Designing a minibinder against a Flammeovirga Hpt domain protein

The starting design is a helical minibinder of 93 residues that lays its first two helices against an Hpt domain-containing protein from Flammeovirga. All structures and binding effects here are model predictions, and experiments might show something different.

Target sequence: MDTLFFKTYSSIPLLKQNVWLKFKTFAREDQLKLLIETFGNDVHDLVDATRQGIAQNSKMKVKRSLHTLKGMAATVGASRLQFIAQKAESLDPQLIRKNHLIEEIEKCGNASVKEMNNS

Starting binder sequence: SEEAEEIIDILIKIFREAVREGDPEQALDVAKFIIRRARRNDFSPDRLIELLRDQDPEAVREFVTFLKKLAASKGDLDPEEQDFIAKIAEAIS

In silico complex, binder last:
């Protein structure tokens, strides 16, 4: 993972506000809390599935879980998570492991959930 | 479950707002998420249609339009998701 990638990745906001604002506008407070919790749990589950795919050296399993994560992140406006999931989806499992991208994805997901709770 | 229905309720509202704003790419993304959420929670096609109709009968027609776009975008959904979409289309027709 090179310096240009990290600079670009770090410059992307955790939440795209025009997308996330819609959820805040249309959801009741209890629904929004449930959505955030569900999103966080789904991110954790997809990270675990990706780890399993890496351990099995299964490109198909890794791509499937990261593609799902990318789509889910896009839907709620988690733009930074979307970006790193898209990058990782294009890589062989060994490169994902060598660059510690799963750990970074997990940190980004947790940061996204924290931002949702603070916004 | 009741929690899953609450999440799908929000997603339908977001989907409809994206349609009203003329943002078909967001509407498509949300429609995909609705399908994946419904399948993950073992919803029947009929139950998802009922949830859409409960908000507004027009939501069913709007959703079907985007299901056709999802079906045409081969490789974007796995075979089980495509089968679920086909069953929704059959149930509506």
């Amino acid at each position: 993972m090179d310096t240009l990638f990290f600079k670009t990745y770090s410059s992307i906001p955790l939440l795209k506000q025009n997308v996330w604002l819609k959820f805040k506008t249309f959801a009741r407070e209890d629904q929004l809390k449930l959505l955030i919790e569900t999103f966080g749990n789904d991110v954790h589950d997809l990270v675990d599935a990706t780890r399993q795919g890496i351990a099995q050296n299964s490109k198909m399993k890794v791509k499937r879980s990261l593609h799902t994560l990318k789509g889910m992140a896009a839907t709620v406006g988690a733009s930074r998570l979307q970006f790193i999931a898209q990058k990782a989806e294009s890589l062989d499992p060994q490169l994902i492991r060598k660059n510690h991208l799963i750990e970074e994805i997990e940190k980004c997901g947790n940061a996204s959930v924290k931002e949702m709770n603070n916004s | 479950s009741e929690e899953a229905e609450e999440i799908i309720d929000i997603l339908i509202k977001i989907f409809r707002e994206a349609v009203r704003e003329g943002d078909p790419e967001q509407a498509l993304d949300v429609a995909k998420f609705i399908i994946r959420r419904a399948r993950r929670n073992d919803f029947s096609p009929d139950r998802l249609i009922e949830l859409l109709r409960d908000q507004d009968p027009e939501a069913v027609r709007e959703f079907v339009t985007f299901l056709k776009k999802l079906a045409a975008s081969k490789g974007d959904l796995d075979p089980e998701e495509q089968d679920f979409i086909a069953k929704i289309a059959e149930a509506i027709s």

On binder helix 1, Ile7, Ile10, Leu11 and Ile14 cover a hydrophobic patch that includes the target's Phe23, Phe26, Leu34 and Leu35. Beside them, binder Glu6 forms a salt bridge with target Arg28 and a hydrogen bond to Gln31. Helix 2 rests Phe33 against the target's Met72 and Thr75, while its Arg37 and Arg40 face an acidic patch at target Asp42 and Asp45. Each design is compared with the baseline, the best design up to that point.

Binding to the target under D76S is predicted to be preserved. Asp76, in a binder loop, only grazes the target's His67, and serine makes no lasting contact, so there seems little to lose. The starting design remains the baseline.

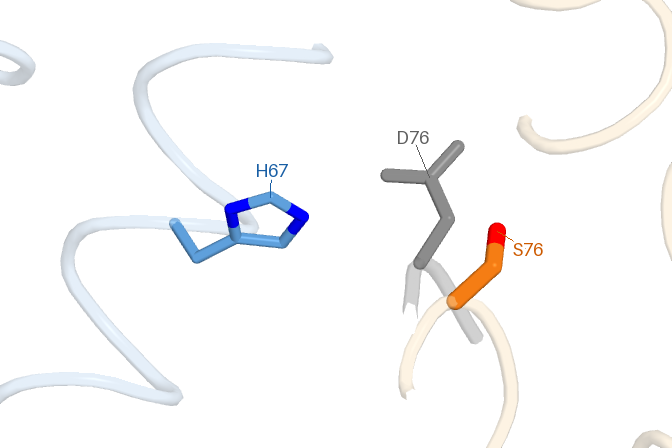
D76S near target His67, with the old side chain in gray, the new one in orange and target residues in blue. These views use one predicted model apiece and draw its polar contacts as dashes; the text goes by what most predictions agree on, which may be fewer bonds.

If A18I is made, predicted binding is poorer. Ala18 on helix 1 hardly reaches the target's Lys22, and isoleucine does settle against it. However, binder Glu6 and Asp9 lose their hydrogen bonds to target Gln31, and Ile10 leaves target Phe23. The added bulk may shift the whole helix, and it is not kept.

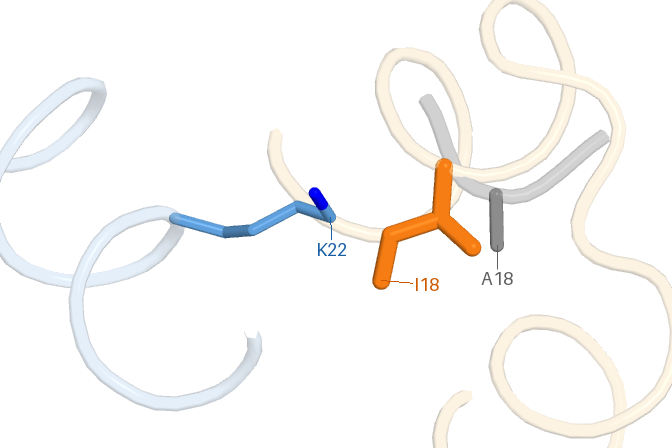
A18I beside target Lys22.

Due to E3Y/L11W, the modelled interaction is severely undermined. On helix 1, tyrosine keeps Glu3's contact with target Leu34, while tryptophan reaches beyond Leu11's partner, target Phe23, to Leu35, Thr75 and Val76. Binder Asp9 loses its hydrogen bond to target Gln31. Crowding is plausible, though this pair alone cannot assign blame, and both are dropped.

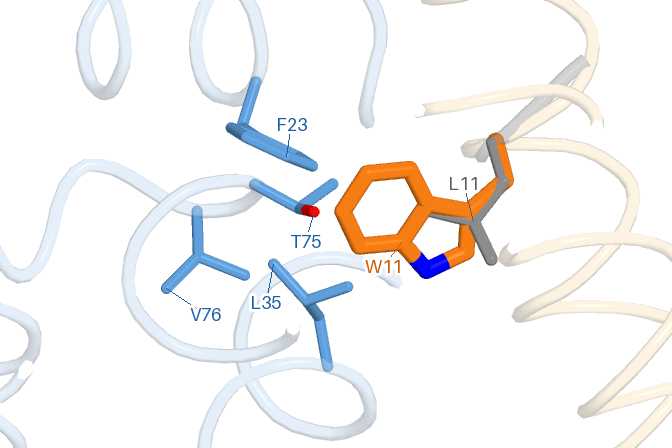
L11W among target Phe23, Leu35, Thr75 and Val76.

Under E3Y alone, binding is predicted to be impaired. The ring still lies against target Leu34, but binder Asp9 and Gln26 let go of target Gln31 and Lys22, respectively, and the substitution is set aside. The loss is smaller than with the pair, suggesting that Trp11 does harm of its own despite touching more of the target.

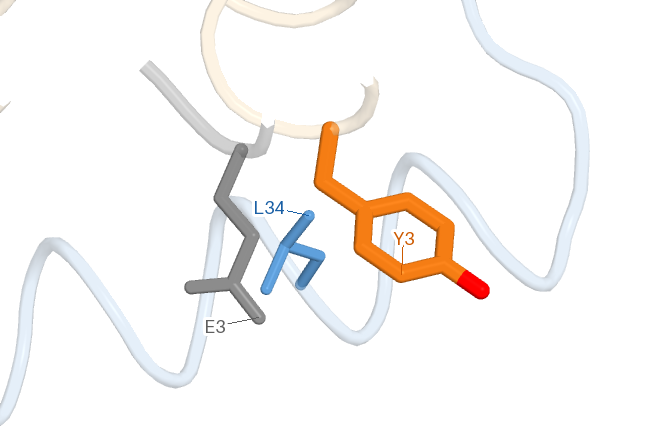
E3Y next to target Leu34.

If I7V is made, binding is expected to be better. Valine, one carbon smaller, holds the same contacts with target Leu34 and Leu35. Binder Ile10 moves from target Phe23 to Phe26 and Arg37 gains target Thr38, although Gln26 loses target Lys22 and Glu6 comes near target Asp30. I infer that the shorter side chain lets the helices seat more comfortably. This becomes the baseline.

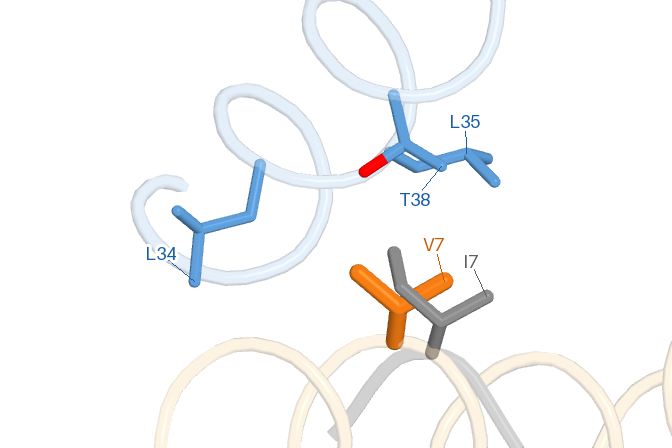
I7V with target Leu34, Leu35 and Thr38.

Due to E6Y, the predicted interaction is badly weakened. Tyrosine lies against the target's Gln31 and Leu34, but gives up the glutamate's salt bridge to Arg28 and hydrogen bond to Gln31. Removing the like charge near target Asp30 evidently does not compensate, so Glu6 stays.

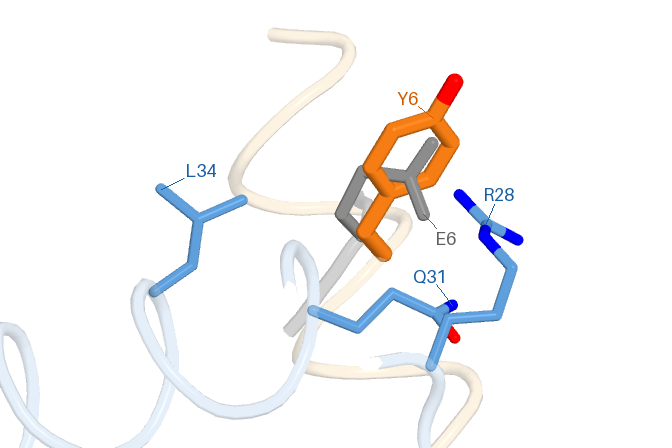
E6Y with target Arg28, Gln31 and Leu34.

Binding under I14V/D76T is predicted to hold steady. On helix 1, valine retains target Phe23 but loses Ile14's reach to Lys22 and Phe26, while binder Lys13 takes up contact with Phe26. In the loop, threonine sits more fully against target His67 than aspartate did. These changes may offset each other, and neither is adopted.

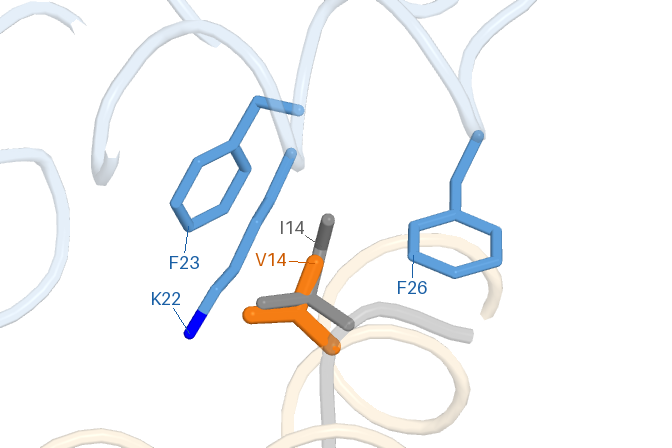
I14V facing target Lys22, Phe23 and Phe26.

If E6R is made, computed binding is far poorer. The salt bridge becomes a pairing of positive charges with target Arg28, the contacts with target Gln31 and Leu34 vanish, and binder Asp9 also loses Gln31. Since neutral tyrosine fares badly too, losing the carboxylate's interactions probably matters in itself, beyond any repulsion. Glu6 is retained.

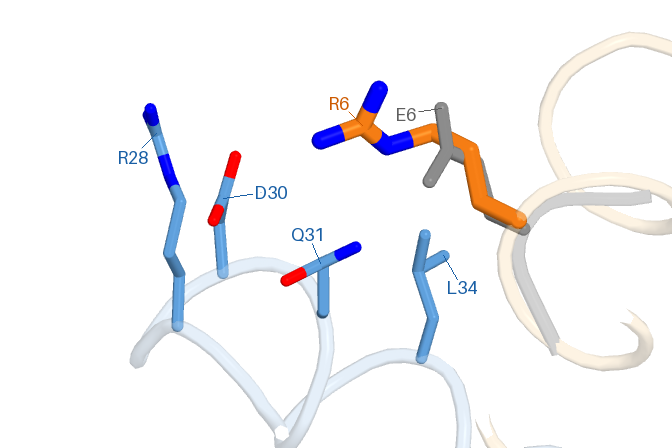
E6R with target Arg28, Asp30, Gln31 and Leu34.

With E3M/D29S, the modelled interaction is undisturbed. Methionine continues Glu3's contact with target Leu34, perhaps because a flexible chain fits where tyrosine's rigid ring fits poorly. On helix 2, serine hydrogen bonds to target Thr75, replacing the backbone hydrogen bond at Asp29. The baseline is unchanged.

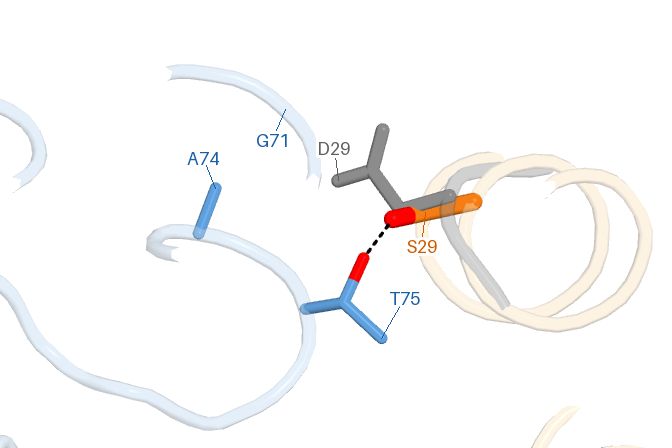
D29S near target Gly71, Ala74 and Thr75.

Binding under E6Y/V30Q is predicted to be severely impaired. In the baseline, binder Glu6 pairs with target Arg28 and Val30 on helix 2 touches target Thr75, but the variant has no reliable bound arrangement from which to read new contacts. E6Y is already very damaging alone, so Gln30 cannot be judged separately. Both are discarded.

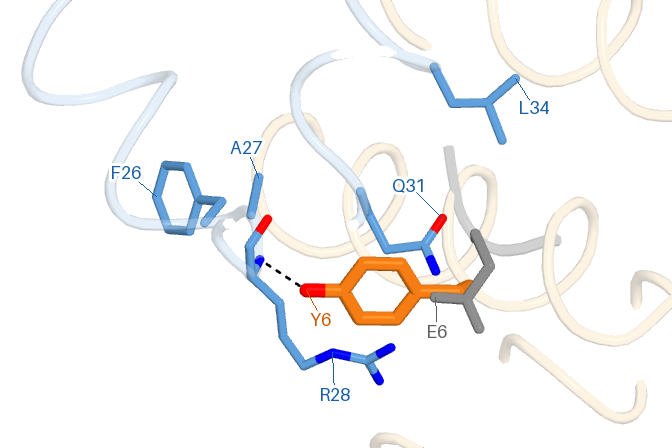
E6Y with target Phe26, Ala27, Arg28, Gln31 and Leu34.

If E17Q is made, binding is expected to be comparable. Glutamine leans on target Phe26 just as the helix 1 glutamate does, suggesting that this contact uses the side chain's shape more than its charge. The baseline keeps Glu17.

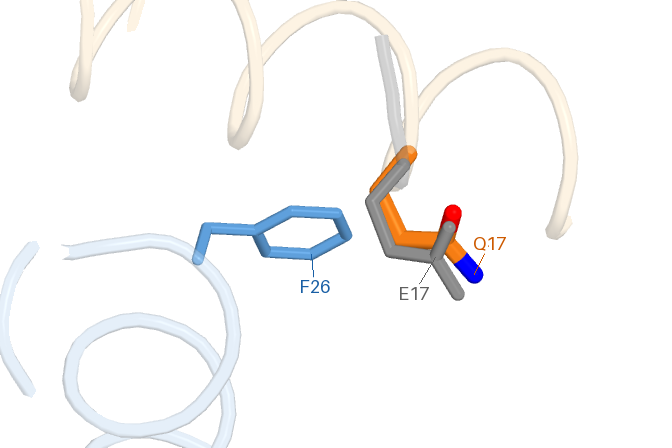
E17Q against target Phe26.

Despite R40H, the predicted interaction is essentially undisturbed. Arg40 on helix 2 forms salt bridges with target Asp42 and Asp45, whereas the shorter, mostly neutral histidine makes no stable contact. Those bridges may be worth little because water competes for them, or because binder Arg37 still serves Asp42. Histidine is not carried forward.

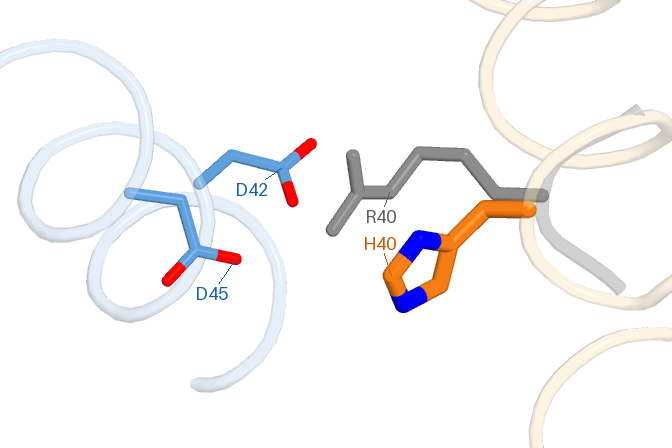
R40H opposite target Asp42 and Asp45.

Binding under I10V/L77Y is predicted to be improved. On helix 1, Ile10 touches target Phe26 and Ala27; valine keeps Ala27 and picks up Gln31 and Leu35, leaving Phe26 to binder Lys13. Binder Glu6 is also no longer close to target Asp30. In the loop, Leu77 has no regular partner, but Tyr77 hydrogen bonds through its backbone to target Arg64. Either substitution could be responsible, and both enter the new baseline.

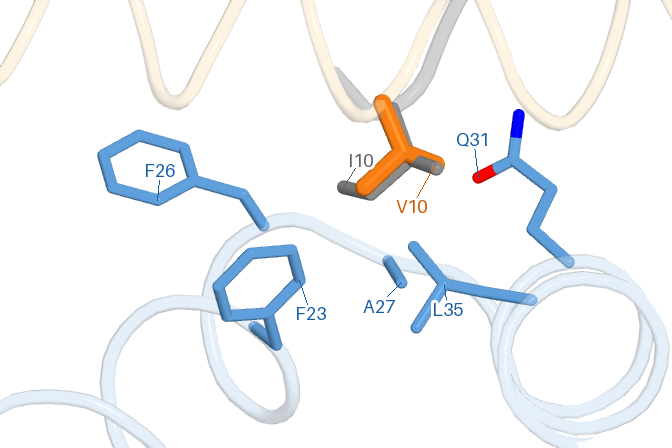
I10V with target Phe23, Phe26, Ala27, Gln31 and Leu35.

If G75E/D76H is made, predicted binding is much the same. Binder Asp76 now lies against target His67, close to the like charge of Glu89. Histidine there loses contact, while glutamate in place of the unengaged Gly75 takes over His67 and hydrogen bonds to it. Binder Phe33 also slips off target Met72. It looks like an even trade, and the baseline stands.

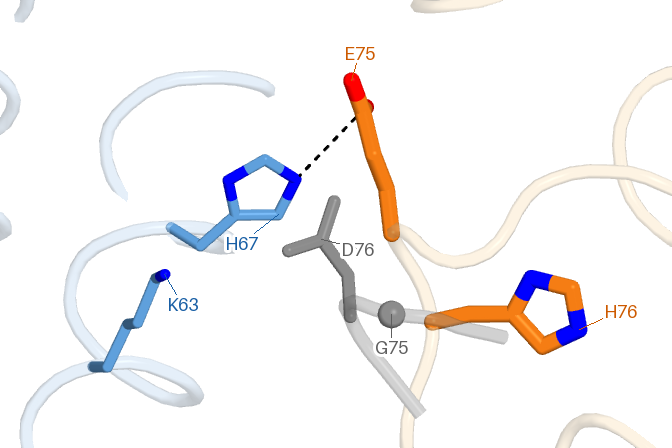
G75E and D76H near target Lys63 and His67.

With R40K/D76H, the computed interaction is maintained. Binder Lys40 keeps the salt bridge to target Asp45 but not Asp42, consistent with the tolerance already seen for histidine there. Binder His76 stays against target His67 without putting an acid near Glu89. Neither is taken up.

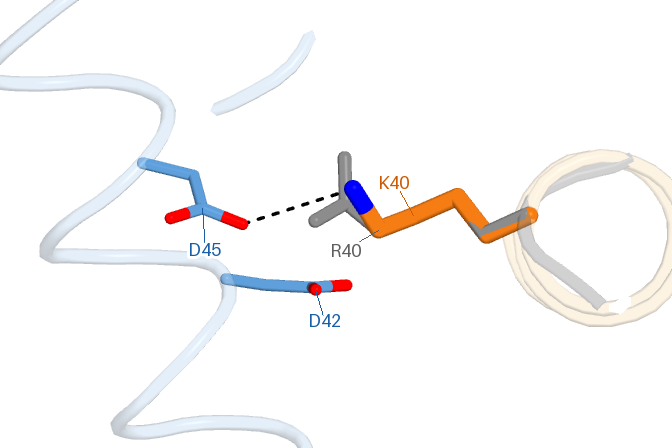
R40K opposite target Asp42 and Asp45.

Binding under I14R is predicted to be preserved. Arginine retains isoleucine's contacts with target Lys22, Phe23 and Phe26, although it brings a positive charge near Lys22. Presumably its aliphatic stem stands in for the hydrophobic side chain while the charged tip reaches water. Ile14 remains in the baseline.

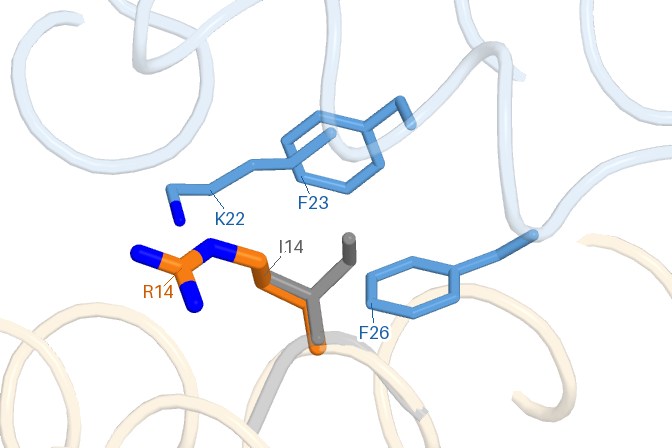
I14R with target Lys22, Phe23 and Phe26.

If D76H is made alone, binding is expected to be comparable. Histidine keeps aspartate's contact with target His67, adds a hydrogen bond to it and removes the like charge near target Glu89. That sounds favorable, and the contacts do not explain why nothing is gained. Asp76 stays.

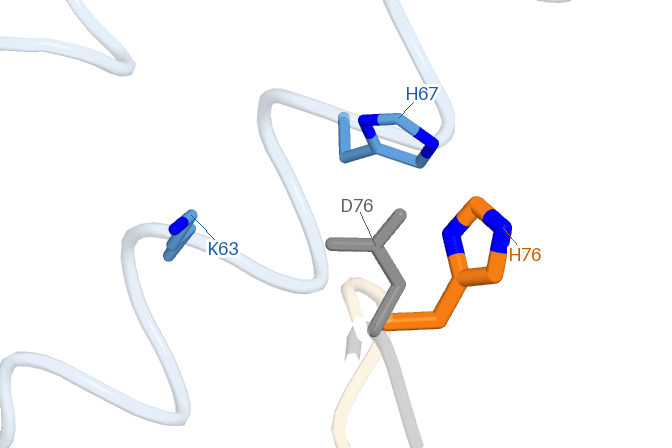
D76H near target Lys63 and His67.

With I14V/D29A, the modelled interaction is unaffected overall. Binder Val14 holds target Phe23 and Phe26 but loses Lys22, and Ala29 touches target Thr75 without the former hydrogen bond. Binder Tyr77 settles against target Lys63 and Arg64, while Phe33 leaves target Met72. Both substituted positions seem to tolerate trimming, but the baseline is kept.

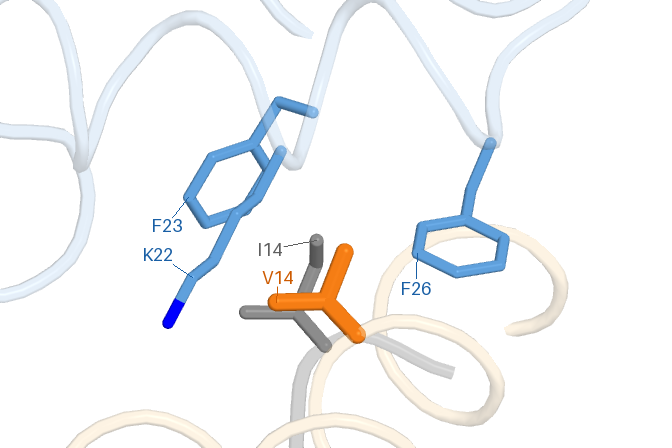
I14V with target Lys22, Phe23 and Phe26.

Binding under E58Q/D76H is predicted to be unchanged. Position 58, on binder helix 4, has no persistent target contact as glutamate or glutamine. His76 extends beyond aspartate's reach, touching target Lys63, His67 and Glu89 and hydrogen bonding to His67 and Glu89. Extra contacts from this loop position again bring no evident benefit, and neither substitution is kept.

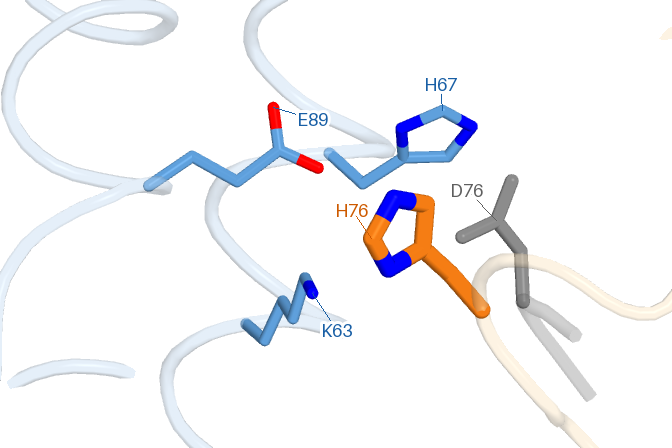
D76H with target Lys63, His67 and Glu89.

The best design overall is therefore I7V/I10V/L77Y, with better predicted binding than the start and a confidently modelled interface.

Final binder sequence: SEEAEEVIDVLIKIFREAVREGDPEQALDVAKFIIRRARRNDFSPDRLIELLRDQDPEAVREFVTFLKKLAASKGDYDPEEQDFIAKIAEAIS

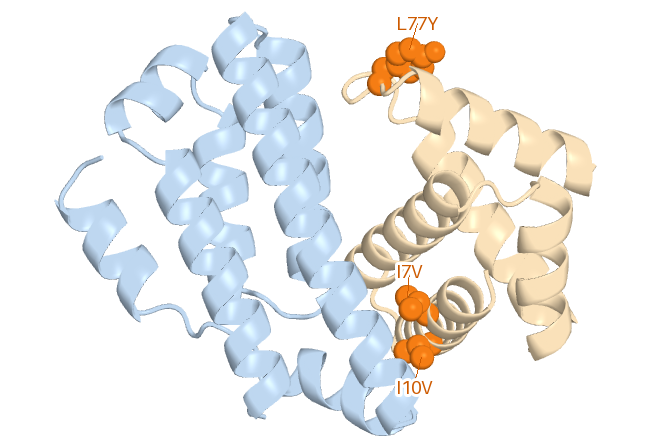
The final complex, with the target in pale blue, the binder in pale orange and side chains that differ from the start as orange spheres.

Above all, the predictions favor keeping glutamate at binder position 6, facing target Arg28 and Gln31, and avoiding an aromatic or positive residue there. Along the rest of helix 1 they favor modest side chains over the target's hydrophobic patch: valine at 7 against Leu34 and Leu35, leucine at 11 against Phe23, and alanine at 18 beside Lys22. Valine at 10 and tyrosine at 77 are favored as a pair, their separate contributions unknown. Tyrosine at 3, isoleucine at 18 and probably tryptophan at 11 are best avoided, even where they add contact.

On binder helix 2, Phe33 covers target Met72 and Thr75, and Arg36 and Arg37 pair with target Asp42, though none of these is varied here. Binder positions 14, 17, 29, 40 and 76 accept the alternatives tried with little predicted change. What this target appears to want is a well-seated helix of compact hydrophobic residues, with an acid held against its Arg28.